Scientist: The nanobody covers a patch of strands and loops on an exo-alpha-sialidase from Hyphomicrobiales.

The target sequence is MGEAGNTCPESDKTGSVSRDAGETWSVVGPLPEKLIDLAASAKDTDTIYAATEGGLSVSRDGGQTWETIVDGAPVSLVEVTADGSVYAFVVGRGLVRSAEAALNFAPLSSGLSDRILLHLAVDPTDKDRIFVASHQSDILASTDGGANWTELGR

The starting binder is QVQLQESGGGLVQAGGSLRLSCAASGRTSSISQMGWFRQAPGKEREFVAAVILVLGITYNADSVKGRFTISRDNAKNTVSLQMNSLKPEDTAVYYCAADTGFTLDFEKFKYWGQGTQVTVSS

Folding the sequences together gives this model.
Amino acid sequence: MGEAGNTCPESDKTGSVSRDAGETWSVVGPLPEKLIDLAASAKDTDTIYAATEGGLSVSRDGGQTWETIVDGAPVSLVEVTADGSVYAFVVGRGLVRSAEAALNFAPLSSGLSDRILLHLAVDPTDKDRIFVASHQSDILASTDGGANWTELGR
Amino acid sequence: QVQLQESGGGLVQAGGSLRLSCAASGRTSSISQMGWFRQAPGKEREFVAAVILVLGITYNADSVKGRFTISRDNAKNTVSLQMNSLKPEDTAVYYCAADTGFTLDFEKFKYWGQGTQVTVSS
């Protein structure tokens, strides 16, 4: 028994349903390392990304099996945008991005590797406007797709 | 400037346990990682364990995996090393180390303590 991954309400179930409480239960396969953050694809309900202490992994079967797509360092956040971009913060390497179709991560900037990012948001109307928050609650913004960052409020 | 002070070293029988502590002082708010290294006479200093403080993620050298545990004490910027099932090969001077960046090359930590002797008798 794994855990809490079951989110589809209907025909996507593969053989078991919740009884009682109505709370679905879903066995997810073991991640290779301890989980830090999760994000679901907006484009494919079976695709889930897991940021872990050892890297970033993806499942394409609703959490049953996992493939490591970034390794060698903890990943402190993962975020997936509606247009199919995946963002991750790799400790010691910085913020990286890939399209979901390719899963080939490239750095956005080296300027944030001196910290750990815990949150990221992309302006849904302007993909170049990105906001991040660090482990010390610093908030930084970019207006050029993550190439340059300005600290807000300080 | 960060200063590190180890404590808890001493003489212990093989199979026994010992707990080291490291207290940081000075500009401690910038410390992001802490760890332990050891150096036996005539040998190079070797990595033992490290922790990324904000995330609580720990690393152990293979030679001590399952026997040593690094942990963060409730007081910030203080770490401990619990050493169980000690062997004569664990005899060394143990050094606390710390860094203000985020590196997985732990040998490059910027700040180092003076060391505390651990001796494991057979």

Numbering is sequential along each chain, with no antibody scheme. How firm is what follows?

Colleague: Structures and binding effects alike are computed, not measured, and may be mistaken.

Scientist: Is the binder with V54->D and I57->T in CDR2 predicted to bind more strongly?

Colleague: No, far more weakly. V54 rests against target H135, and I57 against target E53 and P74. The variant cannot be placed reliably. Losing nonpolar surface may hurt, but the two substitutions can't be separated.

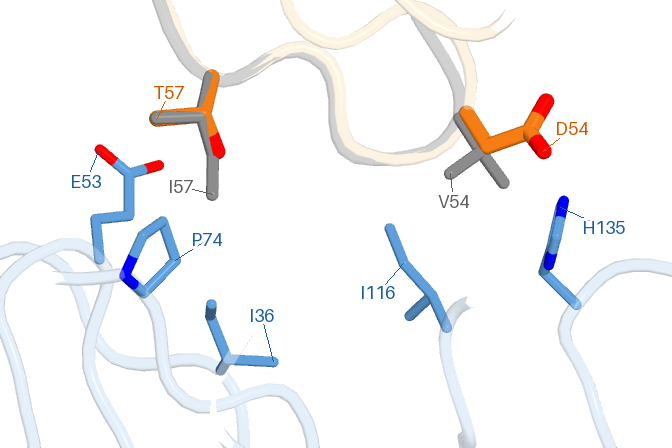
V54->D and I57->T laid onto the earlier pose near target E53, P74 and H135, with old side chains gray, new ones orange and target residues blue. Only one of the repeated predictions is pictured each time, with dashes for its possible hydrogen bonds; the description keeps to bonds found in a majority of the models.

Scientist: Does L104->I in CDR3 strengthen its hold?

Colleague: No, predicted binding gets weaker. Leucine lies against target A73, while isoleucine only grazes target G72. Branching nearer the backbone probably shortens its reach.

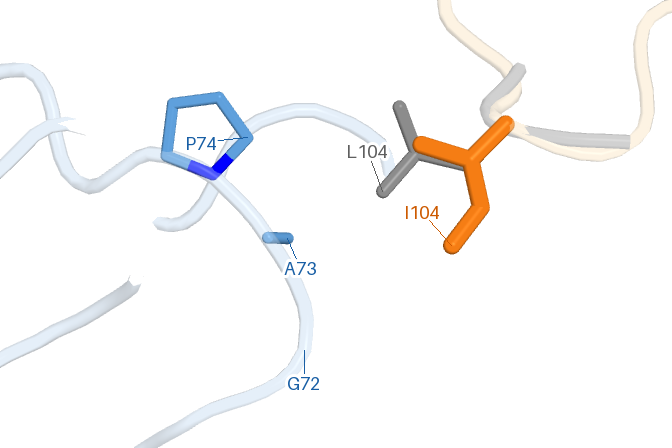
L104->I beside target G72, A73 and P74.

Scientist: Is F102->E, also in CDR3, favourable or unfavourable?

Colleague: Strongly unfavourable, as modelled. The ring touches target V91, D114, R115, I116 and H135, whereas glutamate yields no dependable pose. A negative charge may be costly beside D114 and the hydrophobic side chains.

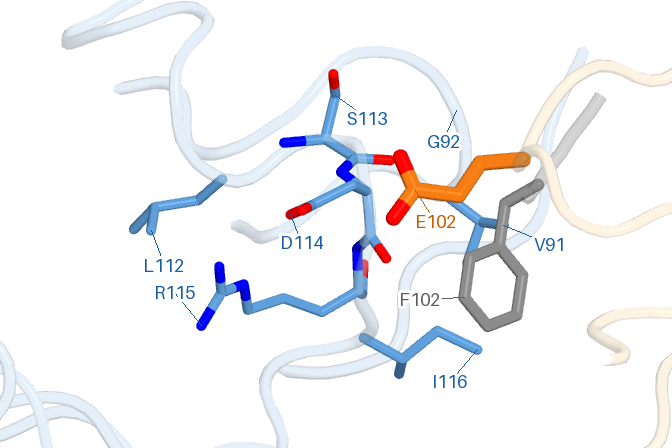
F102->E laid onto the earlier pose near target V91, D114, R115 and I116.

Scientist: Is the CDR2 variant I52->L predicted to bind more strongly?

Colleague: Yes, it appears to, and it becomes the baseline. Isoleucine only brushes target P74, V91 and I116. Leucine settles against V91 and I116, suggesting a better hydrophobic fit in this pose.

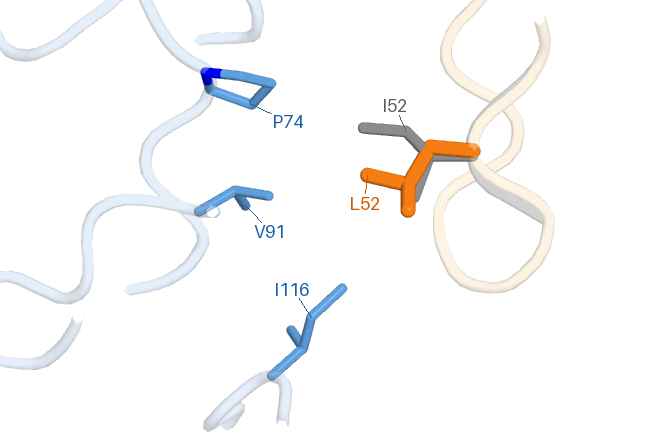
I52->L beside target P74, V91 and I116.

Scientist: Does L55->W in the same loop tighten the grip?

Colleague: No, computed binding gets much weaker. Leucine leans on target I116, and with tryptophan the placement is uncertain. The fused rings may be too bulky.

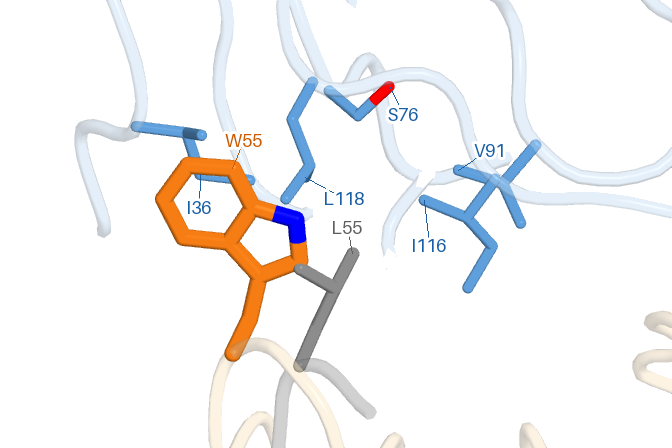
L55->W among target I36, S76, I116 and L118.

Scientist: How would you class I57->R?

Colleague: Strongly unfavourable in the prediction. Isoleucine meets target E53 and P74. Arginine could in principle pair with E53, but no reliable pose emerges. Compact nonpolar contact may matter more here than opposite charges.

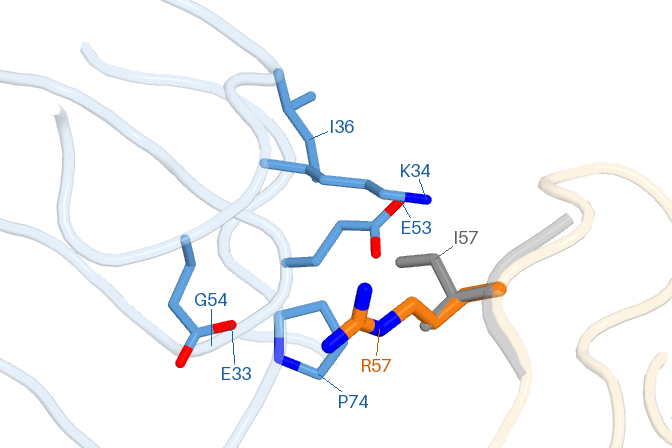
I57->R laid onto the earlier pose near target E53 and P74.

Scientist: Should the L55->A variant bind more strongly?

Colleague: No, it is predicted to bind far more weakly, with no settled position on the target. A methyl group probably cannot replace leucine's contact with target I116.

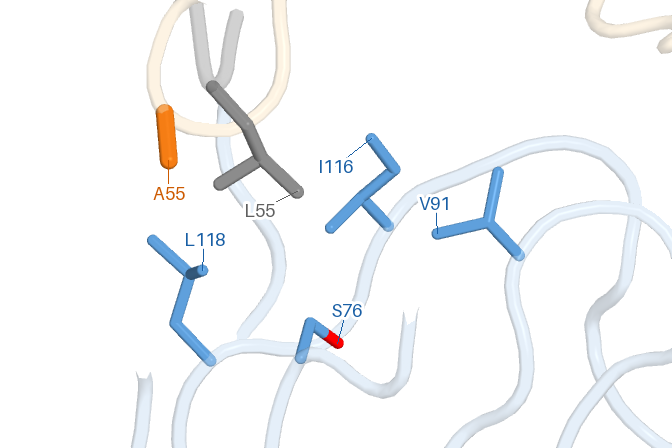
L55->A laid onto the earlier pose near target I116 and L118.

Scientist: Do L52->T and L104->Y together strengthen binding?

Colleague: No, predicted binding falls sharply. The baseline has L52 against target V91 and I116, and L104 against target A73, but the variant's pose is unclear. Threonine is smaller and more polar, tyrosine bulkier, and either could be responsible.

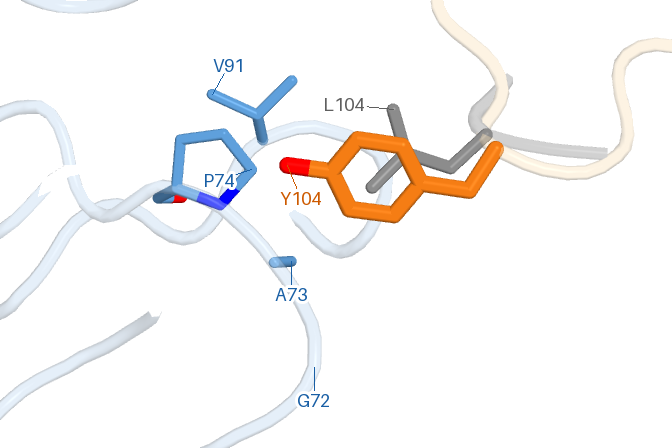
L104->Y laid onto the earlier pose near target G72, A73 and P74.

Scientist: Is F102->M favourable or unfavourable?

Colleague: Unfavourable, as computed. Methionine keeps target D114, R115 and I116 but loses V91 and H135. The slimmer chain seems to cover this surface less well than the ring.

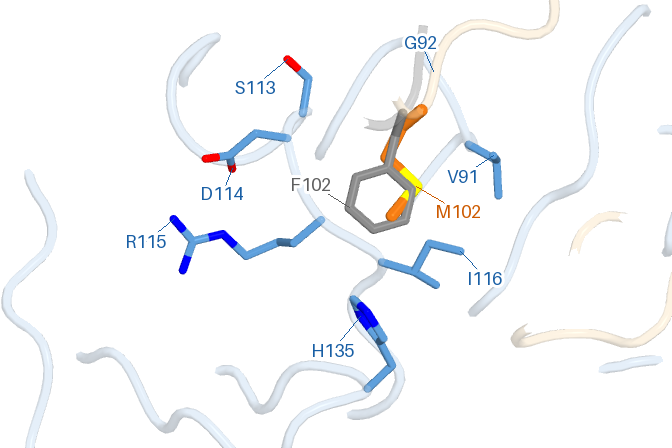
F102->M among target V91, D114, R115, I116 and H135.

Scientist: Is the variant with L55->M and I57->V expected to bind more strongly?

Colleague: No, it appears far weaker. Methionine keeps target I116 and adds I36, P74 and S76, while valine still meets target E53 and P74. The contacts don't explain the drop, and neither substitution is isolated.

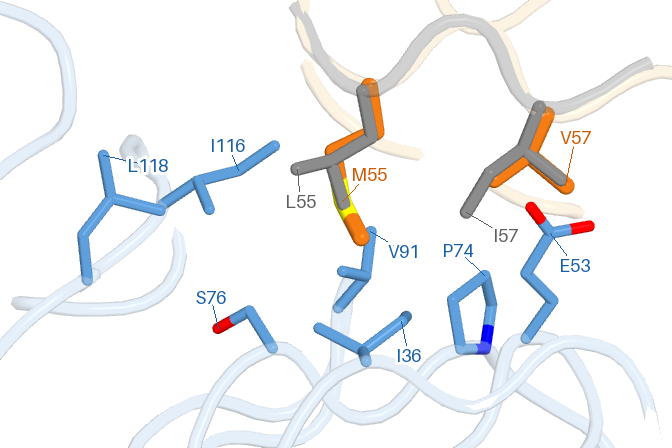
L55->M and I57->V near target I36, E53, P74, S76 and I116.

Scientist: Does pairing I57->Y with F102->W improve the hold?

Colleague: No, modelled binding gets much weaker. I57 sits by target E53 and P74, and F102 by target V91 and the loop around R115. With both enlarged, no trustworthy pose remains. Crowding at either site is plausible.

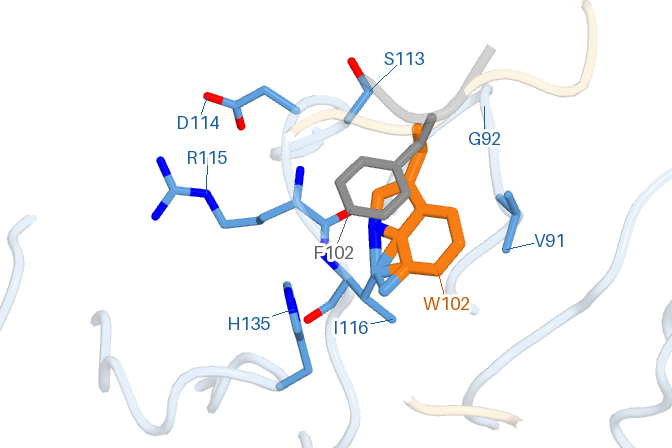
F102->W near target V91, D114, R115, I116 and H135.

Scientist: How do you rate L55->F with F102->Q?

Colleague: Favourable in the prediction, so this is the new baseline, and the pose shifts. F55 trades target I116 for I36, S76 and L118. Q102 leaves the old ring's site to lie against target F89, G92 and S113. It hydrogen bonds to the backbone of target G92, R93 and G94, and its own backbone pairs with that of G92.

Elsewhere, binder S30 gains a backbone hydrogen bond to target H135, and binder S32 meets target I116 and H135. Binder V54 loses target I116, and binder L104 loses target A73. Glutamine's neutral amide can both donate and accept hydrogen bonds, which plausibly suits exposed backbone, but the credit belongs to the pair.

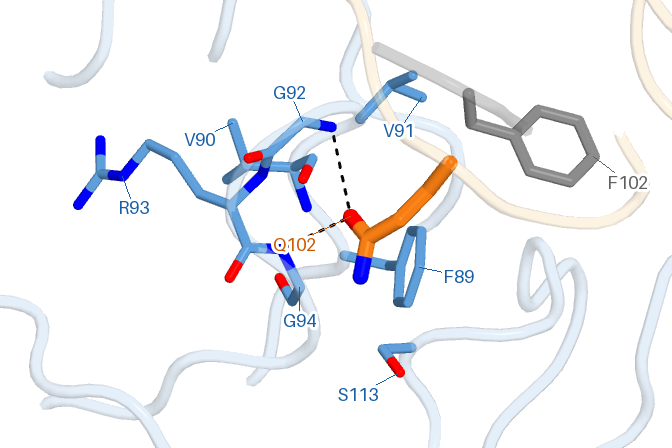
F102->Q beside target F89, G92, R93, G94 and S113.

Scientist: In the next step, is L52->I predicted to bind more strongly?

Colleague: Yes, it appears to, and the baseline takes it. Leucine presses against target P74, V91 and I116, which isoleucine only skims, so the contacts don't explain the gain. This reverses the earlier preference, perhaps because the shifted pose leaves less room.

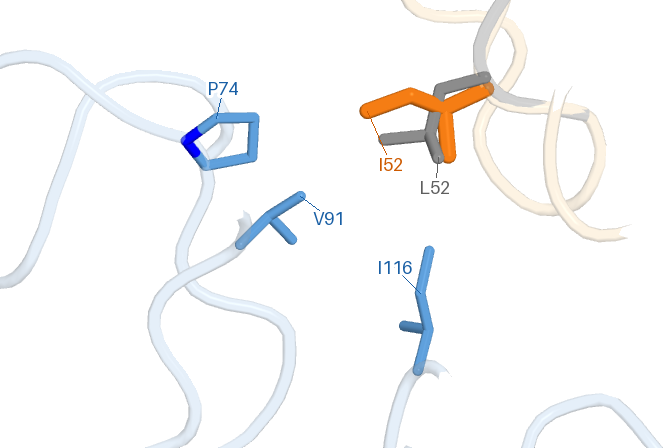
L52->I beside target P74, V91 and I116.

Scientist: Do I57->L and L104->Y strengthen binding?

Colleague: No, predicted binding gets far weaker. I57 still meets target E53 and P74, and L104 now rests on target V91 and G92. The variant has no dependable placement. Tyrosine at 104 again accompanies a large loss, but again not alone.

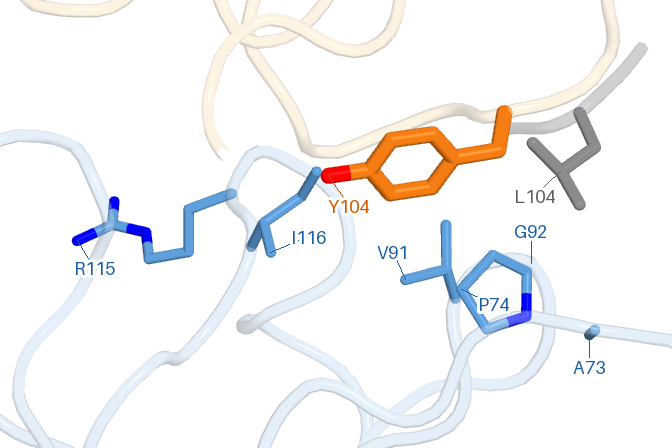
L104->Y laid onto the earlier pose near target P74, V91 and G92.

Scientist: Is Q102->Y favourable or unfavourable?

Colleague: Strongly unfavourable, as modelled. Q102 hydrogen bonds to the backbone of target G92, R93, G94 and S113, while tyrosine leaves the pose unresolved. A rigid ring probably cannot reproduce the amide's share of that network.

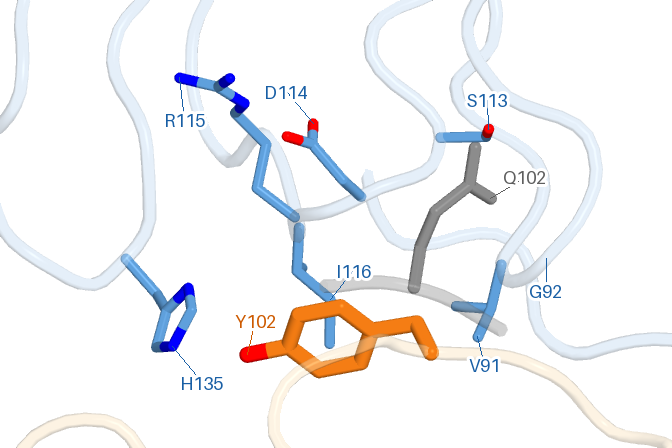
Q102->Y near target V91, G92, S113 and I116.

Scientist: Is the CDR1 variant S29->Q predicted to bind more strongly?

Colleague: No, it appears comparable, so the baseline stays. Serine just brushes target H135 and Q136. Glutamine lies against Q136 and hydrogen bonds to its backbone, but that may merely offset the cost of shedding water and restraining a flexible chain.

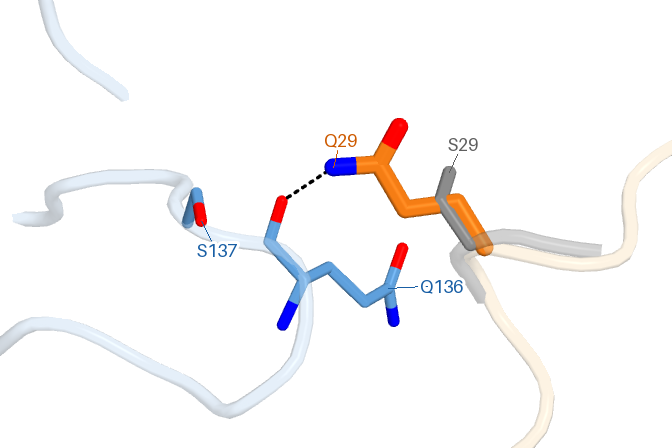
S29->Q beside target Q136 and S137.

Scientist: Which design comes out best overall?

Colleague: The one carrying L55->F and F102->Q, with isoleucine restored at 52. It has a confident modelled interface and is predicted to bind far better than the start.

Its sequence is QVQLQESGGGLVQAGGSLRLSCAASGRTSSISQMGWFRQAPGKEREFVAAVILVFGITYNADSVKGRFTISRDNAKNTVSLQMNSLKPEDTAVYYCAADTGQTLDFEKFKYWGQGTQVTVSS

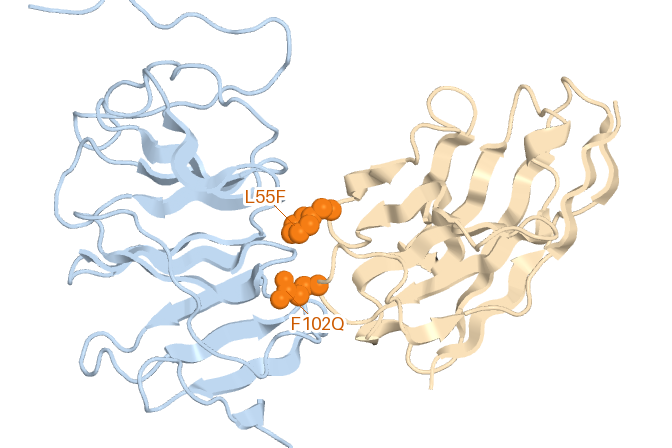
The final complex, with the target pale blue, the binder pale orange and the side chains that differ from the start as orange spheres.

Scientist: So what does this target want from a binder?

Colleague: The predictions favor hydrophobic contact from CDR2 and hydrogen bonds to target backbone from CDR3. That means phenylalanine at binder 55 against target I36, S76 and L118, together with glutamine at 102 along target G92 to G94 and S113. Around them, binder V54 meets target L118, I57 covers target E53 and P74, and L104 covers target V91 and G92. Binder S30 and S32 engage target H135, and the better aliphatic shape at 52 seems to depend on the pose.

They disfavor alanine or tryptophan at 55, arginine at 57, isoleucine at 104, and glutamate, methionine or tyrosine at 102, each in the setting where it appears. Every variant that replaces I57 fares much worse, though mostly alongside another substitution. Extra contacts alone do not guarantee better predicted binding.